Q: How does a binder grip a patch where a few greasy side chains lie among small polar residues and loop backbone? It needs to cover the hydrophobic parts without depriving the polar groups of hydrogen bonds. Here the patch belongs to a PilZ domain-containing protein from Bacillaceae, and the binder is a nanobody.

The target sequence is: MRYKREEAFRFQFRTPLEATVKIIHLNRKKQETPSFPAAIMDISPNGTKFKSPMDIAIDENQYLMEISFNLDEKSIRMLGEPVWKKSVGSHSIYGFNGLEDEQTRCEIIQALKEYSKKLYHDLKTKQ

The starting nanobody is: EVQLVESGGGLVQAGGSLRLSCVASGITISSKTMAWYRQPPGNERDWVATINSGGTSYADSVKGRFTVSRDNAKNTLYLQMNSLEPEDTATYYCWDLSDQIWGQGTLVTVSS

Structure prediction before any mutation:
């Protein structure tokens, strides 16, 4: 099996970022779920690591999912697939690979730049 | 055939309590991740609580008031709802993500 290209950079949140997830397809068939909660631990233009109380059988099934979150007042939706899972207490941590989409990739890069600037300024002003 | 059947809903005054039941047949719920969702009138279904082998999790809006549990001998999932508020008015559904199974729901109406 060939490795995918490594991501250019990855941003790790000090406090995981609130998000929601929907399953869009199950085993290549449309089967939308209601949103369920997630928290993004890190993000890059090509994917996320997130945790959720929902335990998804990713070893047995193929899922297409949409993760939705707000970053610096921008609403972002990333379509992709969970590629690994680790169970931790009542939660699972997932590795999530986004589908290649240049527009979404650019939106994430720009949103991360603005988020980082505001976080730095907020920390300085709280001295 | 796999079925989930919710019951125990009804009309209750604010501050009251209700216990919902979800009886499963055709599947064994003891090791599954099971969830409660609710659908307020005119709205989408919202996640309420999850129970799995590692424990339980709750939406912020119900934390401290609601408790999910299960009785494996009866193959039944429970939702104990205390300190009910009018905003808890909804049809409540139990859900099995793995099998993509919903019940028909049970209506809870909380009056002021």
């Amino acid at each position: 099996m060939r490795y995918k290209r490594e991501e250019a950079f990855r941003f790790q949140f000090r406090t995981p970022l609130e998000a929601t997830v929907k399953i869009i397809h199950l085993n290549r068939k449309k089967q939308e779920t209601p949103s369920f909660p997630a928290a993004i631990m890190d993000i890059s233009p090509n994917g996320t690591k997130f945790k959720s109380p929902m335990d998804i059988a990713i070893d047995e099934n193929q899922y297409l999912m949409e993760i939705s979150f707000n970053l610096d007042e921008k609403s972002i939706r990333m379509l992709g697939e969970p590629v690994w899972k680790k169970s931790v207490g009542s939660h699972s941590i997932y590795g999530f690979n986004g589908l290649e989409d240049e527009q979404t990739r650019c939106e994430i890069i720009q949103a991360l730049k603005e988020y980082s600037k505001k976080l730095y300024h907020d920390l300085k002003t709280k001295q | 055939e796999v079925q989930l059947v919710e019951s125990g809903g009804g009309l209750v005054q604010a501050g009251g309590s209700l216990r919902l039941s979800c009886v499963a047949s055709g599947i064994t719920i003891s090791s599954k991740t099971m969830a409660w969702y609710r659908q307020p009138p005119g709205n989408e279904r919202d996640w309420v609580a999850t129970i799995n082998s590692g424990g339980t999790s709750y939406a912020d809006s119900v934390k401290g008031r609601f408790t999910v549990s299960r009785d494996n001998a009866k193959n039944t999932l429970y939702l104990q709802m205390n300190s009910l508020e009018p905003e808890d008015t909804a049809t409540y559904y139990c859900w099995d993500l793995s099998d993509q199974i919903w019940g028909q729901g049970t209506l809870v109406t909380v009056s002021s």

A: The structures and effects that follow are all model predictions, untested by experiment. Residues are numbered sequentially along each chain, with no antibody numbering scheme.

At the start, the binder's framework residues Tyr37, Arg45 and Trp102 gather around target Pro34, while Trp47 covers target Pro37 and Pro53. Among its binding loops, CDR1 and CDR3 meet target Met54, and CDR2 reaches target Pro53 and Ser90.

Q: Is the Q100D variant, in CDR3, predicted to bind more strongly?

A: No, it is predicted to bind more weakly. Binder Gln100 rests against target Leu26 and Gln31, and with aspartate the binder cannot be placed reliably. A shorter, charged side chain may be a poor neighbour for leucine. The starting design remains the current lead.

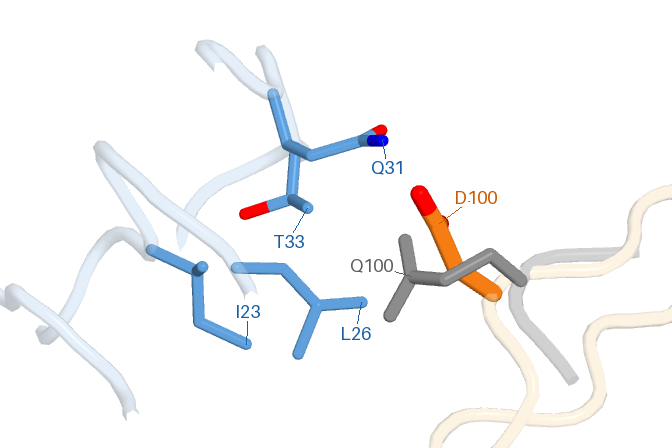
Q100D near target Ile23, Leu26, Gln31 and Thr33, with the old side chain gray, the new one orange and target residues blue. Only one of the repeated predictions is pictured each time, with dashes for its possible hydrogen bonds; only those that persist from model to model count as bonds in the text.

Q: Is predicted binding lower or higher after N52R, in CDR2?

A: Higher. Binder Asn52 engages only target Ser90, touching it and hydrogen-bonding to its backbone. Arginine lies along target Asp55, Ser90 and His91, and hydrogen-bonds to Ser92 and the Pro53 backbone. Binder Gly54 also gains a backbone-to-backbone bond with target Ser90. Arginine's reach and multiple donors probably let it bridge the two target loops. N52R joins the current lead.

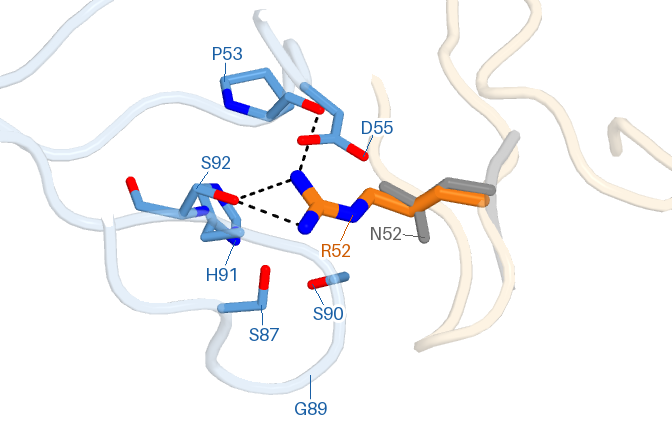
N52R with target Pro53, Asp55, Ser90, His91 and Ser92.

Q: Does S57Y, also in CDR2, reduce the modelled affinity?

A: Yes, it seems to fall sharply. Binder Ser57 sits against target Pro53, and the tyrosine variant has no convincing bound arrangement. There may be too little room for a large ring, so serine stays.

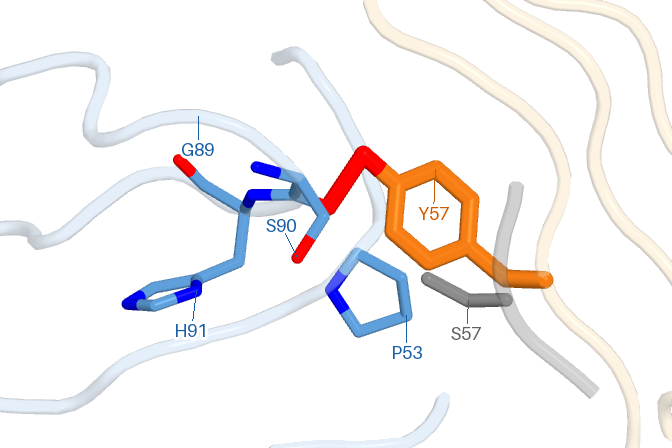
S57Y beside target Pro53, Gly89, Ser90 and His91.

Q: Does R52L leave expected binding increased, decreased or unchanged?

A: Greatly decreased, with no dependable placement on the target. Leucine's side chain cannot supply arginine's hydrogen bonds to target Pro53 and Ser92, which is the likely cost.

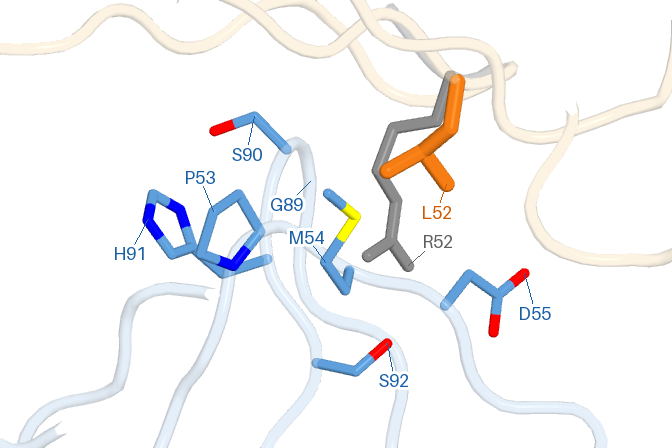
R52L laid onto the earlier design's pose, near target Pro53, Asp55 and Ser90 to Ser92.

Q: Is R52Y predicted to bind more strongly than the current lead?

A: No, it appears to bind far more weakly, and its pose is uncertain. Tyrosine offers a hydroxyl, but its rigid ring presumably cannot follow arginine's path between target Pro53 and Ser92. The binder keeps Arg52.

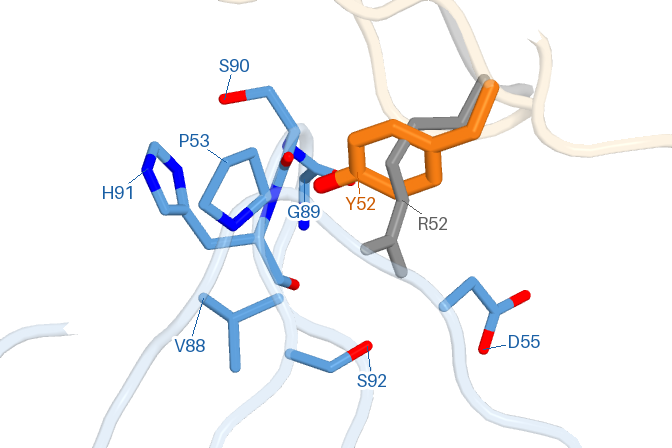
R52Y superimposed on the earlier design's pose, with target Pro53, Asp55 and Val88 to Ser92.

Q: In CDR1, is computed binding lower or higher after T33Q?

A: Higher. In the current lead, binder Thr33 only grazes target Pro53 and Asp55. Glutamine settles against target Met54 and Asp55 and hydrogen-bonds to the Asp55 backbone, suggesting that the extra length brings its amide within reach. Elsewhere, binder Gln100 picks up contact with target Gln31, while binder Thr50 loosens from target Pro53. T33Q is carried forward with N52R.

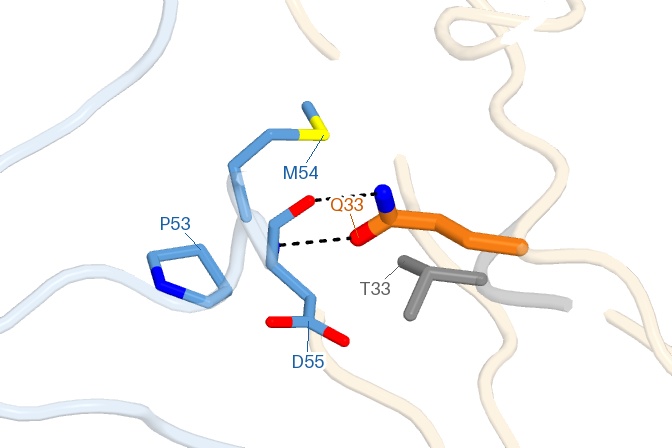
T33Q beside target Pro53, Met54 and Asp55.

Q: Does L97Q, in CDR3, reduce predicted affinity?

A: Yes, it seems to decrease. Binder Leu97 leans on target Met54, whereas glutamine merely brushes Asp55 and Ile56. Binder Trp95 and Gln100 also lose their respective contacts with target Thr33 and Gln31. The lost packing probably outweighs any relief from separating two negative charges, binder Asp60 and target Glu18. Leucine stays.

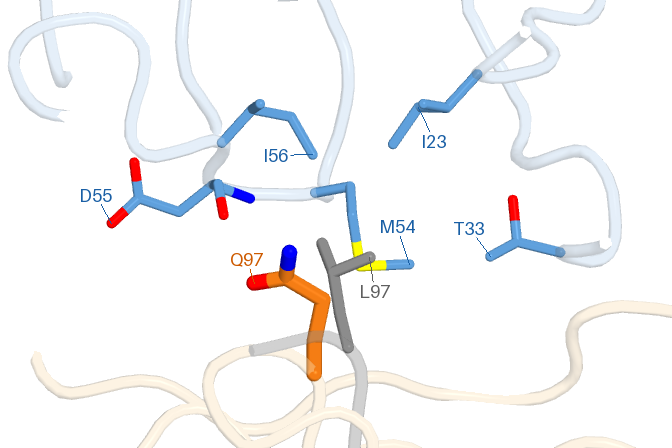
L97Q among target Ile23, Thr33, Met54, Asp55 and Ile56.

Q: How would you classify the predicted effect of T50V, in CDR2, on binding?

A: Increased. Binder Thr50 hardly meets target Pro53 and Met54, but valine nestles against both, and binder Trp47 now reaches Met54 too. Replacing a hydroxyl with a methyl keeps the shape and plausibly suits this nonpolar spot. Binder Gly54 and Ser57 give up hydrogen bonds to the target's Ser90 backbone, while binder Asp60 is no longer close to target Glu18. The current lead now carries T33Q, T50V and N52R.

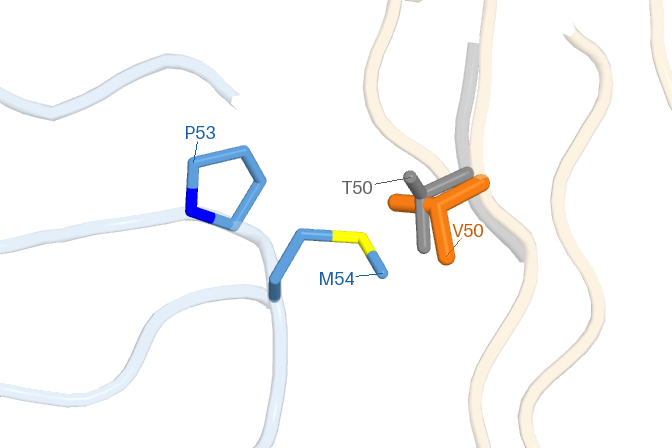
T50V next to target Pro53 and Met54.

Q: Is the CDR2 variant G55Y expected to bind more strongly?

A: No, it appears to bind much more weakly. Binder Gly55 skims target Ser90. Tyrosine makes fuller contact with Gly89 and Ser90, but binder Arg52 loses its packing against target Ser90 and His91 and its bond to Ser92. The ring seems to gain its place at arginine's expense, and the swap is dropped.

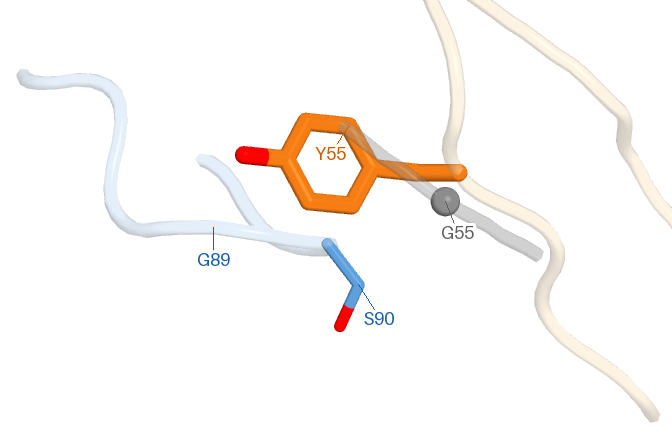
G55Y with target Gly89 and Ser90.

Q: Is modelled binding lower or higher after R52A?

A: Much lower. In the current lead, binder Arg52 hydrogen-bonds to target Ser92 and the backbones of Pro53 and Ser90. Alanine makes no lasting contact, and binder Trp95 slips off target Met54. Since a small replacement suffers as the larger ones do, the likely cause is the absence of arginine's own interactions.

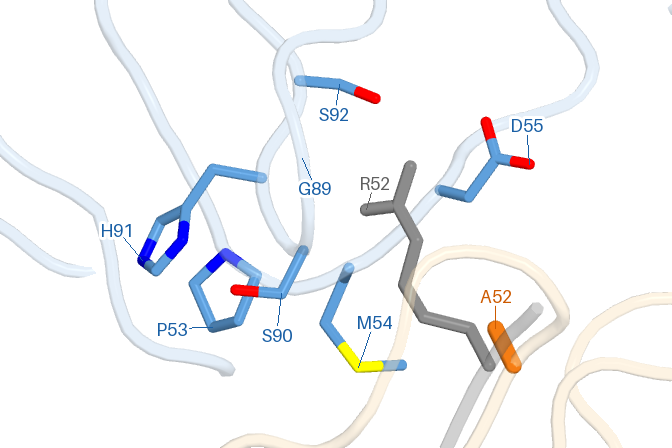
R52A amid target Pro53 to Asp55 and Gly89 to Ser92.

Q: Does G55R reduce the computed affinity?

A: Yes, it seems to drop steeply. The new arginine presses on target Ser90, which glycine only skims, while binder Arg52 loses its packing there and on His91. Target Met54 also exchanges binder Trp95 for Leu97 as a partner. As with tyrosine, bulk may disturb the fit, or the loop may need glycine's backbone freedom. Gly55 stays.

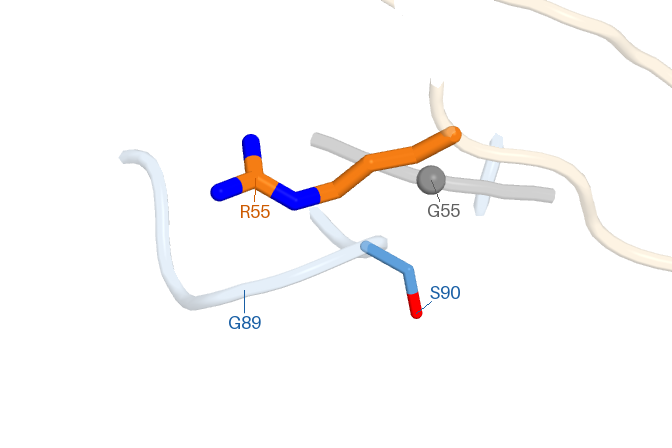
G55R near target Gly89 and Ser90.

Q: Next door, does G54R leave predicted binding increased, decreased or unchanged?

A: Decreased. Binder Gly54 lightly touches target Gly89 and Ser90, and arginine makes only glancing contact from Ser87 to Ser90. Binder Arg52 again loses packing against target Ser90 and His91. The long side chain apparently gains too little to justify accommodating it, and it is not kept.

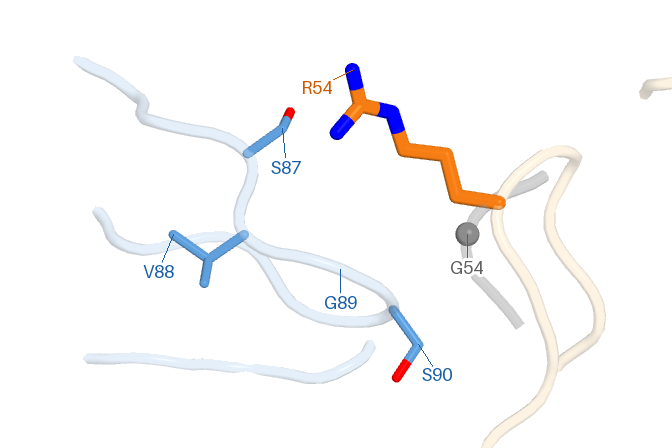
G54R alongside target Ser87, Val88, Gly89 and Ser90.

Q: Is the S57R variant predicted to bind more strongly?

A: No, it appears far weaker. Arginine keeps serine's contact with target Pro53 and adds hydrogen bonds to Ser90 and His91, while binder Arg52 loses its bond to the Ser90 backbone. Crowding would fit both this swap and S57Y, although the contacts alone don't explain so large a drop. The current lead stands.

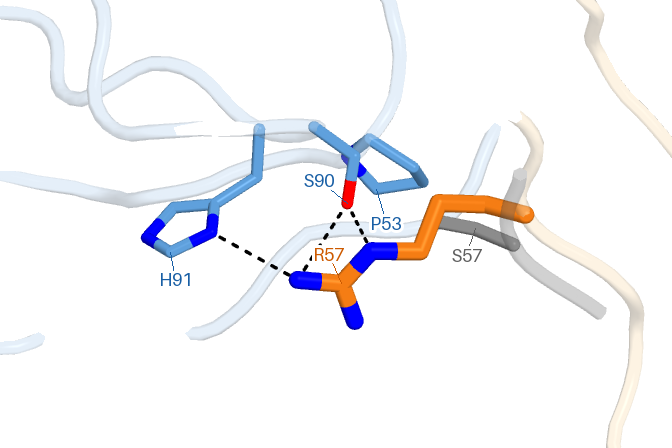
S57R with target Pro53, Ser90 and His91.

Q: Is expected binding lower or higher after G54L?

A: Lower. Leucine rests on target Gly89 more fully than glycine does, but binder Trp95 loses target Thr33. Together with G54R, this suggests that large side chains here unsettle the binder's seating, so glycine remains.

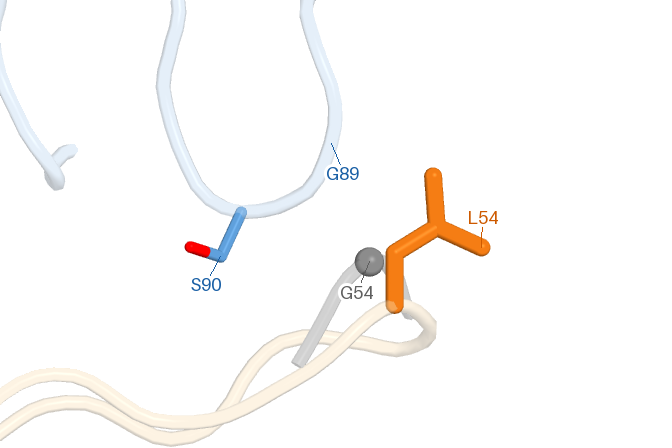
G54L beside target Gly89 and Ser90.

Q: Does G54S reduce predicted affinity?

A: No, it seems steady. Serine turns glycine's faint contact into a hydrogen bond with the target's Gly89 backbone, perhaps offsetting binder Arg52's lost packing against target Ser90 and His91. G54R loses that packing too, so this loss alone doesn't decide the outcome. With no clear gain, the current lead is unchanged.

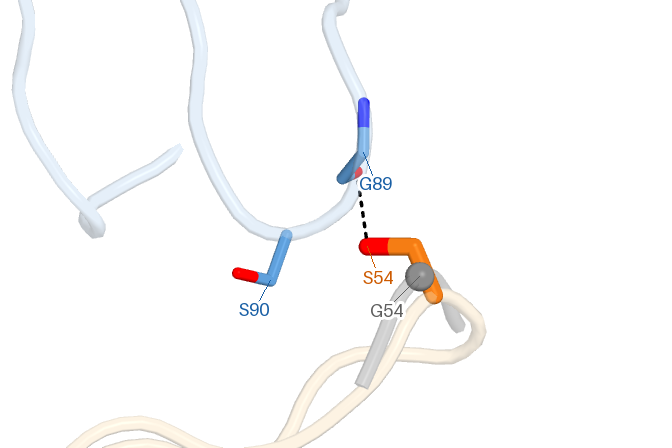
G54S next to target Gly89 and Ser90.

Q: How would you classify the modelled effect of R52M on binding?

A: Greatly decreased, and no trustworthy pose emerges. Methionine is long and flexible, but it lacks the charged, hydrogen-bonding tip with which arginine can engage target Pro53, Ser90 and Ser92. Length alone appears insufficient, and the binder retains Arg52.

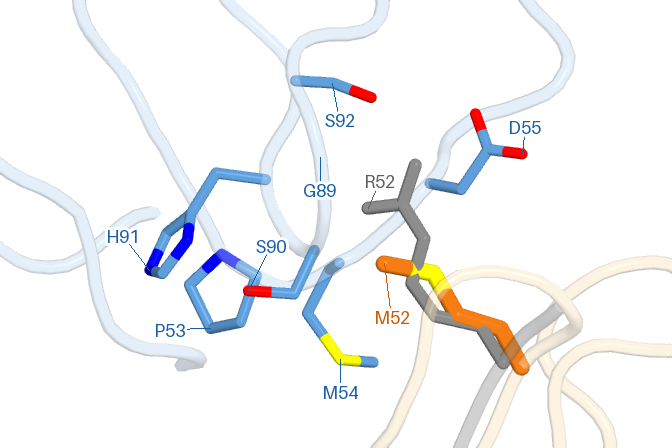
R52M among target Pro53 to Asp55 and Gly89 to Ser92.

Q: Which design comes out best overall?

A: The one carrying T33Q, T50V and N52R. It is predicted to bind far better than the start, and its interface is modelled with confidence.

Its sequence is: EVQLVESGGGLVQAGGSLRLSCVASGITISSKQMAWYRQPPGNERDWVAVIRSGGTSYADSVKGRFTVSRDNAKNTLYLQMNSLEPEDTATYYCWDLSDQIWGQGTLVTVSS

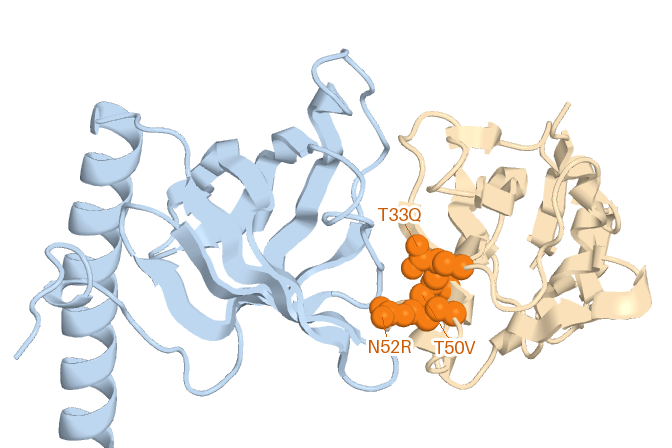
The whole final complex, with the target pale blue, the binder pale orange and the side chains that differ from the start as orange spheres.

Q: So what does this target want from a binder?

A: The predictions favor nonpolar cover for target Pro53 and Met54, bordered by polar side chains long enough to reach the target's backbone. On the binder, that means valine at 50 alongside Trp47 and Trp95, glutamine at 33 to bond with the backbone of target Asp55, and above all arginine at 52 to link target Pro53 with Ser90 and Ser92. Binder Tyr37, Arg45 and Trp102 surround target Pro34, though no swap probes their importance.

In CDR3, the predictions prefer leucine to glutamine at 97 and glutamine to aspartate at 100. In CDR2, they argue against small, hydrophobic or aromatic replacements for Arg52, and against large side chains at 54, 55 and 57, even ones that add contacts. They favor keeping those neighbours small: glycine or serine at 54, glycine at 55 and serine at 57.